Client: The target is the Holliday junction branch migration complex subunit RuvA from Salinibacter ruber: MIDYVSGTLVDKTTDSALVDVNGLGYRVHVPTSTYKRLPDTDEEVTLHTYHYLREDDESLYGFATKAERTVFETMTGVSRVGPKLALSALSAMTPTELRDHVMEGDKSRLTQISGVGTKTADRLIVELRDRLADLDVLEDTSPLSGGSDARAEARADALEALTELGLSKADAERSIRQVLRDNAGIQSADELVRRALKADQE

The starting antibody Fv, numbered sequentially along each chain, is: VH: QVQLQESGPGLVRPSQTLSLTCTVSGYSISSDYYWSWVRQPPGRGLEWIGYIYHRGKTTYNPSLKSRVTMLRDTSKNQFSLRLSSVTAADTAVYYCARDRYYYTGVDYWDAFDIWGQGSLVTVSS VL: DIQMTQSPSSLSASVGDRVTITCRASQSISSWLNWYQQKPGKAPKLLIYAASSLQSGVPSRFSGSGSGTDFTFTISSLQPEDIATYYCQQHYDDPLTFGQGTKVEIK

The predicted pose of the binder on its target:
């Protein structure tokens, strides 16, 4: 099972990356969210991968974050959810957003996923609610560019700081998630806390 | 082999409740798929009434939802249709159908693969 | 509700003719489009699912194509046993809806 690929990015399209690993070229299918985080060609890249095998289908899927790979694996492990649907979901929303919409039964948001009508949206809610409830889908930064550990530490520190300032863990997580949705590039715990406190006031 | 068969009265008085049962053999209705009712007025097209997901959730055509109830009896492997306050406009052949899925390499797709023979229900005085 | 419009409403053709029926959805349904055959006095029979995939046991003269809003059903060489009414049906949004049907007859 190929768990990751790490090498030189040879080529990219909006839905794939070709990664050269010491003379082996791996074509990896990616959601749009991962495509947007790929470096320029000829630079180093690491993708978390899932090797999808069916009797007459073999494909490698790649993700910027472990949370995205976990959601993909969870979705494709459920009957009547295929890899194209799972990629479409991750292209349309973050792992956290997907979990929240499924848990809330928000059909109108789920139908915004390409190729998902109301019947499919209802099925996603029924089939995934229990599977996604316990997942840790808080986005961490990938080591794609080498900045992922710093972002994860800043988020953890911000969460601790907000709870020490009196927010519940749930409220702190929600506020941090909103700030990062609006400002994905923040790597400072102080800045996360400052912005999260403003969002909580509104 | 899976078979679906409709049963129930062929004649119903106006304002009464139409009641039909679909008996499924060869497959458990609680194991998988959606289980549907579709009707066809004489000489006219097909109209979807509703379905029950194998986990029990029902969904009805909005045009009928105020008058429709679908239930299942898993011990008898049956699902039923009740349509209240019927009029002559409800005269139709009523079909039950299995709503299954297919995998085409990357995605799943649904269709009505097995139908009952149909039961004509006439609403008349 | 997604309206499904078939064209033509009826047609007559000779044995061996190529027959084409179109189906238009009022909004995109991706490829969630099925085709059914209904012979007089019988239940509908699934021919094609997912716009273009042939149901097991269905003769290869039947085919389907399209995605989005415009779909086509073709009988490459009409046979006498193909006299029937043909329905398209979308499986994308509830309520599930059918086209009004196309009656096919032999000249």
């Amino acid at each position: 099972m190929i768990d990751y690929v790490s090498g030189t990015l040879v080529d990219k399209t909006t839905d794939s990356a070709l990664v050269d690993v010491n003379g082996l070229g791996y074509r990896v299918h990616v959601p749009t969210s991962t495509y947007k985080r790929l470096p320029d060609t000829d630079e180093e890249v690491t993708l978390h991968t899932y090797h999808y095998l069916r009797e007459d289908d073999e494909s490698l899927y790649g993700f910027a974050t472990k949370a995205e790979r976990t959601v993909f694996e969870t979705m494709t492990g459920v009957s009547r959810v295929g890899p194209k649907l799972a990629l479409s979901a991750l292209s349309a929303m973050t792992p956290t957003e997907l979990r929240d919409h499924v848990m809330e039964g928000d059909k109108s948001r789920l139908t915004q996923i390409s190729g998902v009508g109301t019947k499919t949206a209802d099925r996603l809610i029924v089939e995934l609610r229990d599977r996604l409830a316990d997942l840790d889908v808080l986005e961490d930064t990938s080591p794609l560019s080498g900045g992922s550990d710093a972002r994860a530490e800043a988020r953890a520190d911000a969460l601790e700081a907000l709870t020490e300032l009196g927010l519940s863990k749930a409220d702190a997580e929600r506020s941090i998630r909103q700030v990062l949705r609006d400002n994905a590039g923040i790597q400072s715990a102080d800045e996360l806390v400052r912005r999260a406190l403003k969002a909580d006031q509104e | 082999q899976v078979q679906l068969q409709e049963s129930g009265p062929g004649l119903v008085r106006p304002s009464q409740t139409l009641s039909l049962t679909c008996t499924v053999s060869g497959y458990s209705i609680s194991s998988d798929y959606y289980w549907s009712w579709v009707r066809q007025p004489p000489g006219r097209g097909l109209e979807w009434i509703g379905y029950i997901y194998h986990r029990g959730k029902t969904t009805y055509n909005p045009s009928l939802k105020s008058r429709v109830t679908m239930l299942r009896d898993t011990s008898k492997n049956q699902f039923s249709l009740r349509l209240s306050s019927v009029t002559a406009a409800d005269t139709a052949v009523y079909y039950c159908a299995r709503d299954r899925y297919y995998y085409t390499g990357v995605d799943y797709w649904d269709a009505f693969d097995i139908w009952g023979q149909g039961s004509l229900v006439t609403v008349s005085s | 509700d997604i309206q499904m419009t078939q064209s033509p409403s009826s047609l007559s053709a000779s044995v061996g003719d190529r027959v084409t029926i179109t189906c238009r959805a009022s909004q995109s349904i991706s490829s969630w489009l099925n085709w059914y055959q209904q012979k007089p006095g019988k239940a509908p029979k699934l021919l094609i699912y997912a716009a273009s995939s042939l149901q097991s046991g269905v003769p290869s003269r039947f085919s389907g194509s399209g995605s989005g809003t415009d779909f086509t059903f073709t009988i490459s060489s009409l046979q006498p046993e193909d006299i029937a009414t043909y329905y398209c049906q979308q499986h994308y949004d509830d309520p599930l809806t059918f086209g009004q049907g196309t009656k096919v007859e032999i000249k």

Consultant: Every structure and effect on binding here is a computed prediction, a plausible guess rather than a measurement.

Client: Does H:Y108H, in the heavy chain's CDR-H3, weaken or strengthen binding to the target?

Consultant: It is predicted to weaken it greatly. H:Tyr108 hydrogen-bonds to the target's Arg54 and rests against its Arg80, Val81 and Gly82. With histidine, no reliable binding pose emerges. The smaller ring probably cannot both cover that loop and reach Arg54. The start remains the running best.

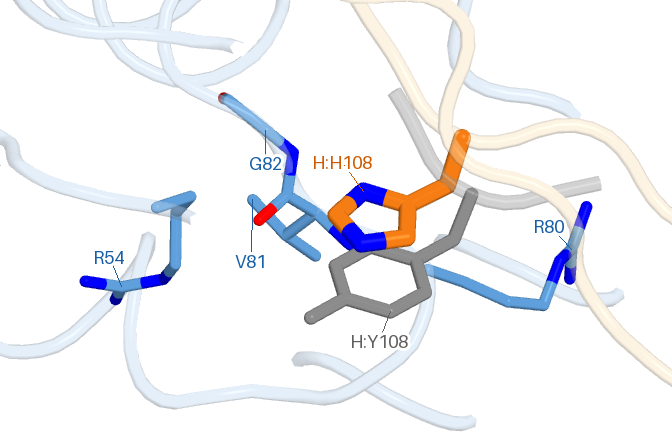
H:Y108H with target Arg54, Arg80, Val81 and Gly82; close-ups show the old side chain in gray, the new one in orange and target residues in blue. Each close-up shows one of several predicted models, with close polar atoms joined by dashes; the discussion ignores those that don't recur across predictions.

Client: Rank H:Y108L against the running best: which binds more strongly?

Consultant: The running best, by a wide predicted margin. Again the complex has no dependable arrangement. Leucine is hydrophobic but lacks tyrosine's flat ring and hydroxyl, which suggests that greasy bulk alone does not satisfy this site.

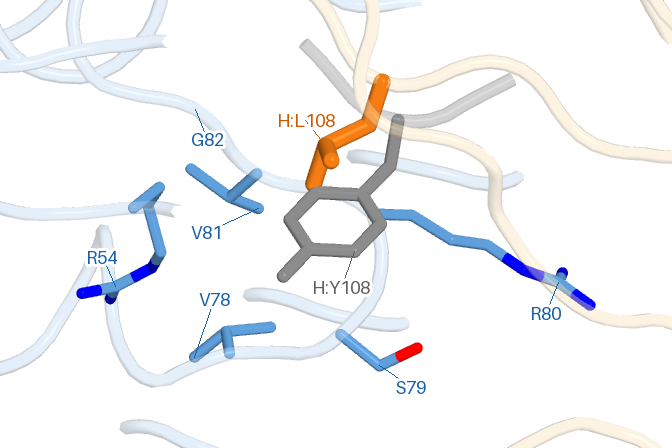
H:Y108L with target Arg54 and the stretch from Val78 to Gly82.

Client: Which direction does binding move with H:Y34H, in CDR-H1?

Consultant: Sharply downward, in the prediction. H:Tyr34 lies against target Lys119, and the histidine variant's placement is too uncertain to read contacts from. A broad aromatic face may support the lysine's long chain better than a small, polar ring.

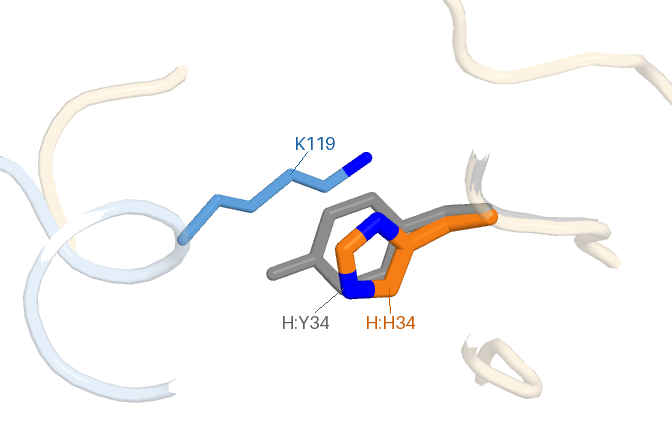
H:Y34H with target Lys119, the old binder overlaid on the new pose.

Client: Tell me whether H:H54R, in CDR-H2, tends to improve or spoil binding.

Consultant: It is predicted to do neither, so histidine stays. H:His54 hydrogen-bonds to target Arg80. Arginine instead forms a salt bridge with target Glu127, while bringing its positive charge close to Arg80. H:Asp32 gains contacts, but H:Arg55 and H:Lys57 lose their salt bridges to target Glu127 and Asp122. The gains and losses plausibly cancel.

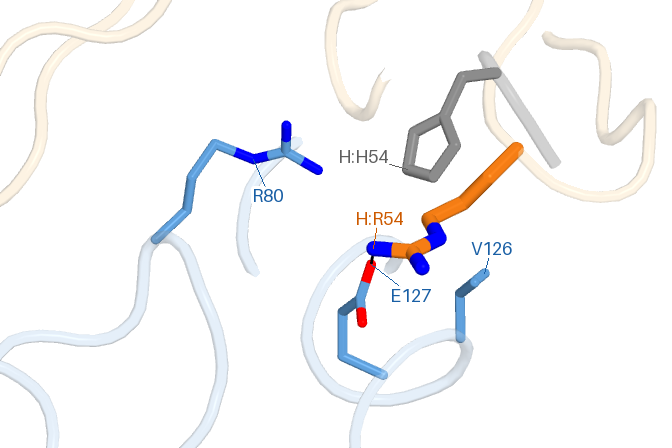
H:H54R with target Arg80, Val126 and Glu127.

Client: Does H:H54Y weaken or strengthen binding?

Consultant: It strengthens predicted binding. H:Tyr54 keeps a hydrogen bond to target Arg80, leans against that residue and adds a hydrogen bond to target Glu127. A neutral ring with a hydroxyl can apparently engage both charges without the repulsion arginine brings. This variant becomes the running best.

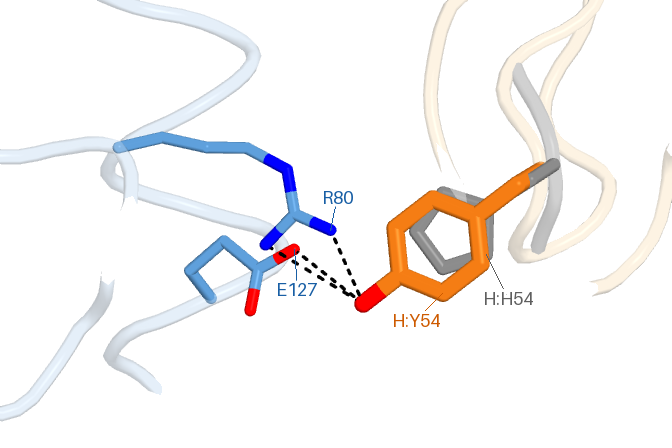
H:H54Y with target Arg80 and Glu127.

Client: How does the neighboring edit, H:Y53M, rank against the running best?

Consultant: The running best is expected to bind far more strongly. H:Tyr53 hydrogen-bonds to target Arg80 and Glu127 and nestles against both, along with Arg123 and Val126. Methionine yields no trustworthy pose. Its flexible chain presumably replaces neither the rigid ring nor the hydrogen bonding.

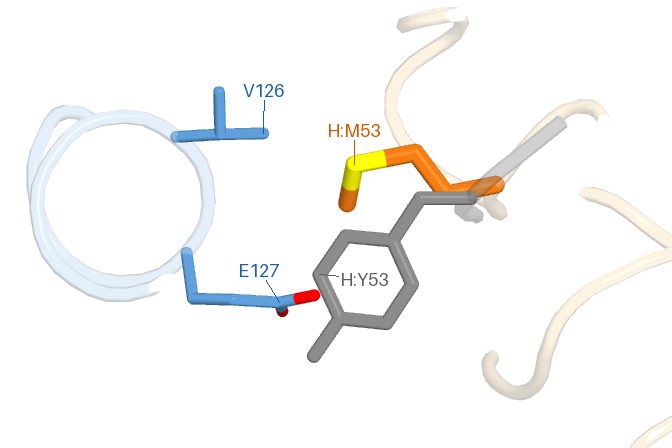
H:Y53M with target Val126 and Glu127, the old binder overlaid on the new pose.

Client: Which way does binding move with H:R100S, in CDR-H3?

Consultant: Nowhere; predicted binding stays flat. Neither arginine nor serine holds a consistent contact with the target. Elsewhere, H:Arg55 gains a hydrogen bond to the backbone of target Val126, while H:Tyr54 lets go of target Arg80. Simply removing this positive charge seems to achieve little, and the edit is not kept.

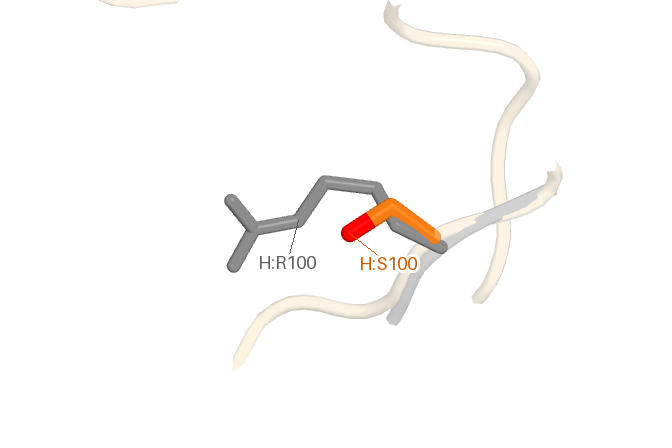
H:R100S, with no target residue near enough to be drawn.

Client: Does L:D93T, in the light chain's CDR-L3, tend to improve or spoil binding?

Consultant: It tends to spoil it, as modelled. L:Asp93 touches target Thr118 and hydrogen-bonds to its backbone. Threonine also touches and hydrogen-bonds to Thr118, so the local contacts do not clearly explain the drop. Farther away, target Arg80 loses polar links to H:Asp32, H:Tyr53 and H:Tyr54 and gains a salt bridge with H:Asp110, a rearrangement that may contribute. Aspartate stays.

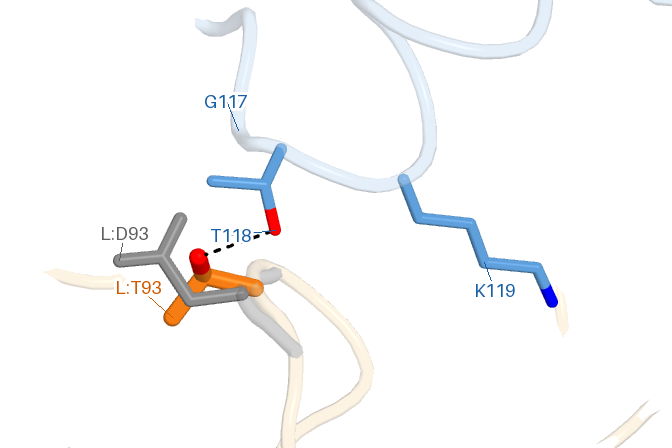
L:D93T with target Gly117, Thr118 and Lys119.

Client: Does H:R100D weaken or strengthen binding?

Consultant: It is predicted to strengthen it slightly. Where arginine has no lasting contact, H:Asp100 just grazes target Arg80. Nearby, H:Tyr103 trades its hydrogen bond to target Tyr52 for contact with Asp57 and Pro83. Since serine makes no difference, the small gain may come from placing a negative charge near Arg80, even without a salt bridge. The edit joins H:H54Y in the running best.

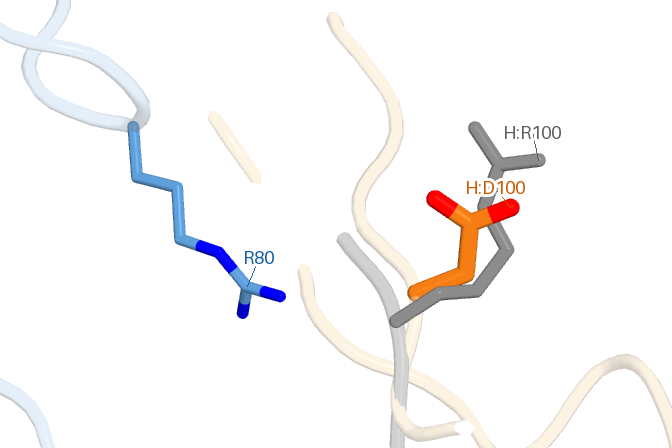
H:R100D with target Arg80.

Client: Rank H:Y108W against the running best: which is stronger?

Consultant: The running best is predicted to be much stronger. Tryptophan leaves the pose unresolved, whereas tyrosine bonds to target Arg54 and covers Arg80 through Gly82. Taken with histidine and leucine, this suggests that the site needs tyrosine's particular size and hydroxyl, beyond an aromatic or hydrophobic surface.

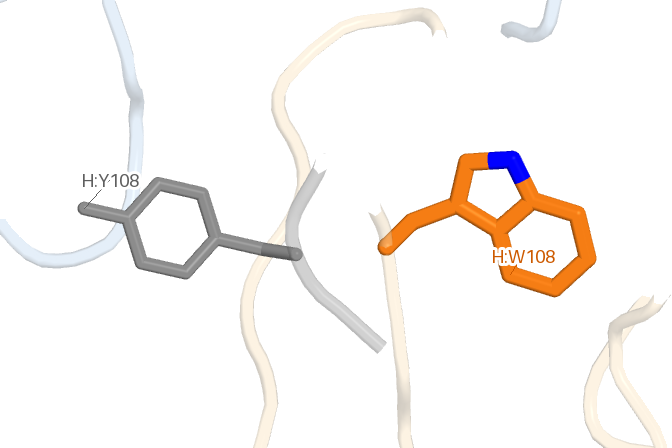
H:Y108W, with the old binder overlaid on the new pose.

Client: Which direction does binding move with H:V106H, also in CDR-H3?

Consultant: Upward, by prediction. H:Val106 sits against target Pro83 and shares a backbone-to-backbone hydrogen bond with Lys84. Histidine keeps that bond and exchanges the proline contact for a hydrogen bond to target Asp57. H:Asp107 and L:Tyr92 also gain contacts. A longer, polar side chain likely helps by reaching a carboxylate that valine cannot bond with. The edit is carried forward.

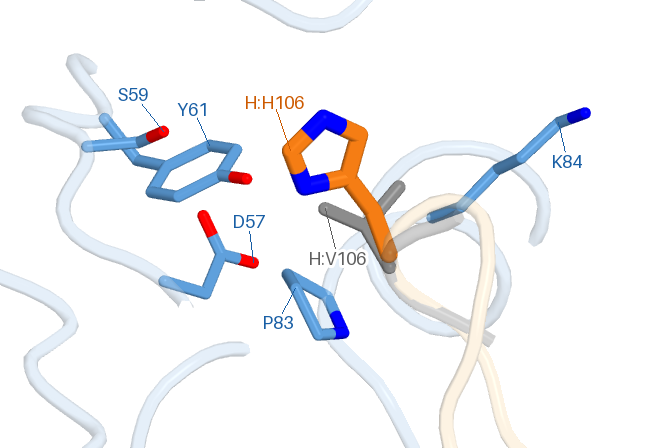
H:V106H with target Asp57, Ser59, Tyr61, Pro83 and Lys84.

Client: Tell me whether H:H106K tends to improve or spoil binding.

Consultant: It seems to do neither in the prediction. Lysine turns the hydrogen bond with target Asp57 into a salt bridge, adds a hydrogen bond to Ser59 and retains the backbone link to Lys84. However, the contacts just gained by H:Asp107 and L:Tyr92 disappear. Either side chain appears to be an adequate partner for Asp57, and histidine stays.

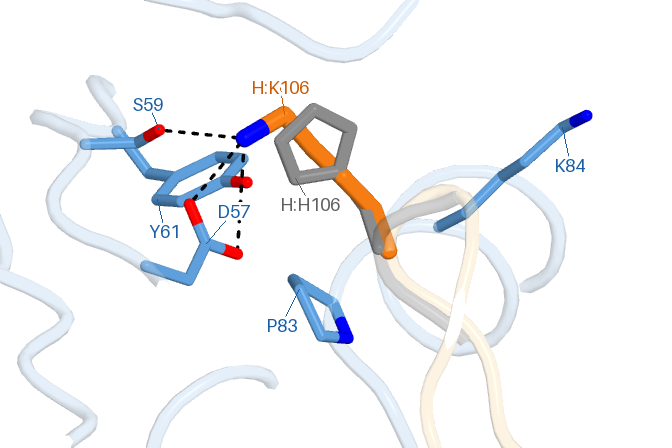
H:H106K with target Asp57, Ser59, Tyr61, Pro83 and Lys84.

Client: Does L:Y92N, in CDR-L3, weaken or strengthen binding?

Consultant: Neither; computed binding is steady. L:Tyr92 lies along target Gly115, Val116 and Gly117 and hydrogen-bonds to the Val116 backbone. Asparagine gives these up but preserves the main-chain hydrogen bonds with target Thr118 and Lys119. The backbone may therefore matter more here than the ring. The running best is unchanged.

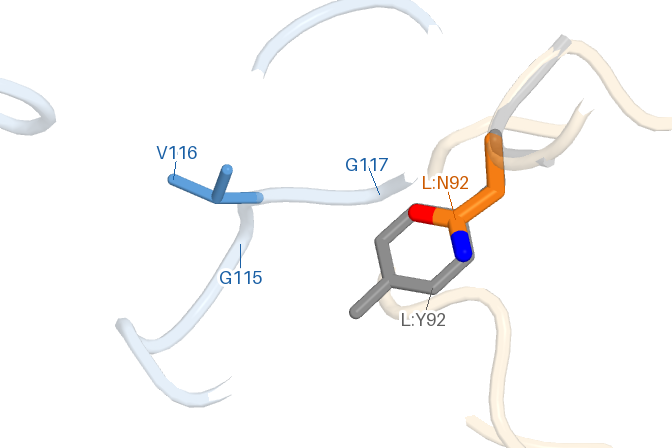
L:Y92N with target Gly115, Val116 and Gly117.

Client: Which binds more strongly, the running best or the variant with H:D107L in CDR-H3?

Consultant: The running best, according to the prediction. Both side chains press against target Lys84 and Leu85, but only aspartate hydrogen-bonds to the Leu85 backbone. Losing that bond, and a negative charge beside Lys84, probably accounts for the decline. The edit is dropped.

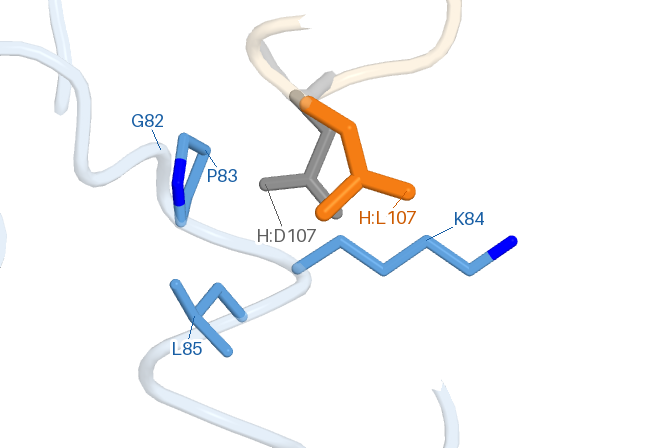
H:D107L with target Gly82, Pro83, Lys84 and Leu85.

Client: Which design is best overall?

Consultant: The one carrying H:H54Y + H:R100D + H:V106H, which is predicted to bind far better than the start, with a confidently modelled interface. Its sequence is: VH: QVQLQESGPGLVRPSQTLSLTCTVSGYSISSDYYWSWVRQPPGRGLEWIGYIYYRGKTTYNPSLKSRVTMLRDTSKNQFSLRLSSVTAADTAVYYCARDDYYYTGHDYWDAFDIWGQGSLVTVSS VL: DIQMTQSPSSLSASVGDRVTITCRASQSISSWLNWYQQKPGKAPKLLIYAASSLQSGVPSRFSGSGSGTDFTFTISSLQPEDIATYYCQQHYDDPLTFGQGTKVEIK

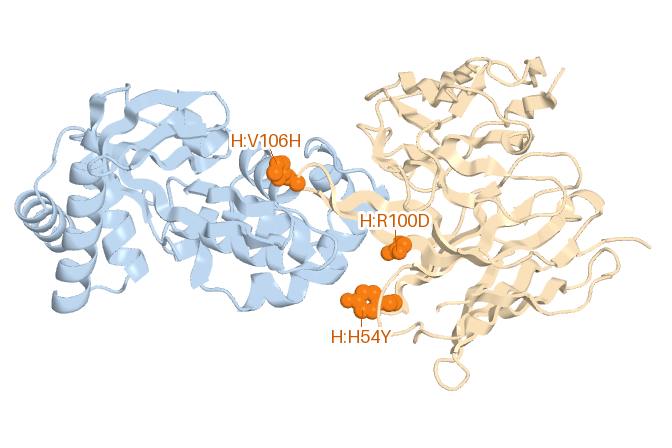
The whole final complex, with the target in pale blue, the binder in pale orange and side chains that differ from the start as orange spheres.

Client: What does this target want from a binder?

Consultant: The predictions favor tyrosines and acidic side chains around its arginines and lysines. H:Tyr108 covers the target's Arg80 loop, H:Tyr34 meets Lys119, and H:Tyr53 lies on the helix bearing Arg123 and Glu127. H:Asp107 and L:Asp93 hold the target backbone at Leu85 and Thr118. H:Asp99 and H:Asp110 form salt bridges with target Lys119, though no variant tests them.

Facing the target's acidic residues, the predictions favor hydrogen-bond donors: tyrosine at H:54 for Glu127, and histidine or lysine at H:106 for Asp57. Aspartate is mildly preferred at H:100, while L:92 tolerates asparagine with its backbone bonds intact. They argue against replacing the aspartates that grip the target backbone and, most strongly, against giving up the tyrosines at H:34, H:53 and H:108.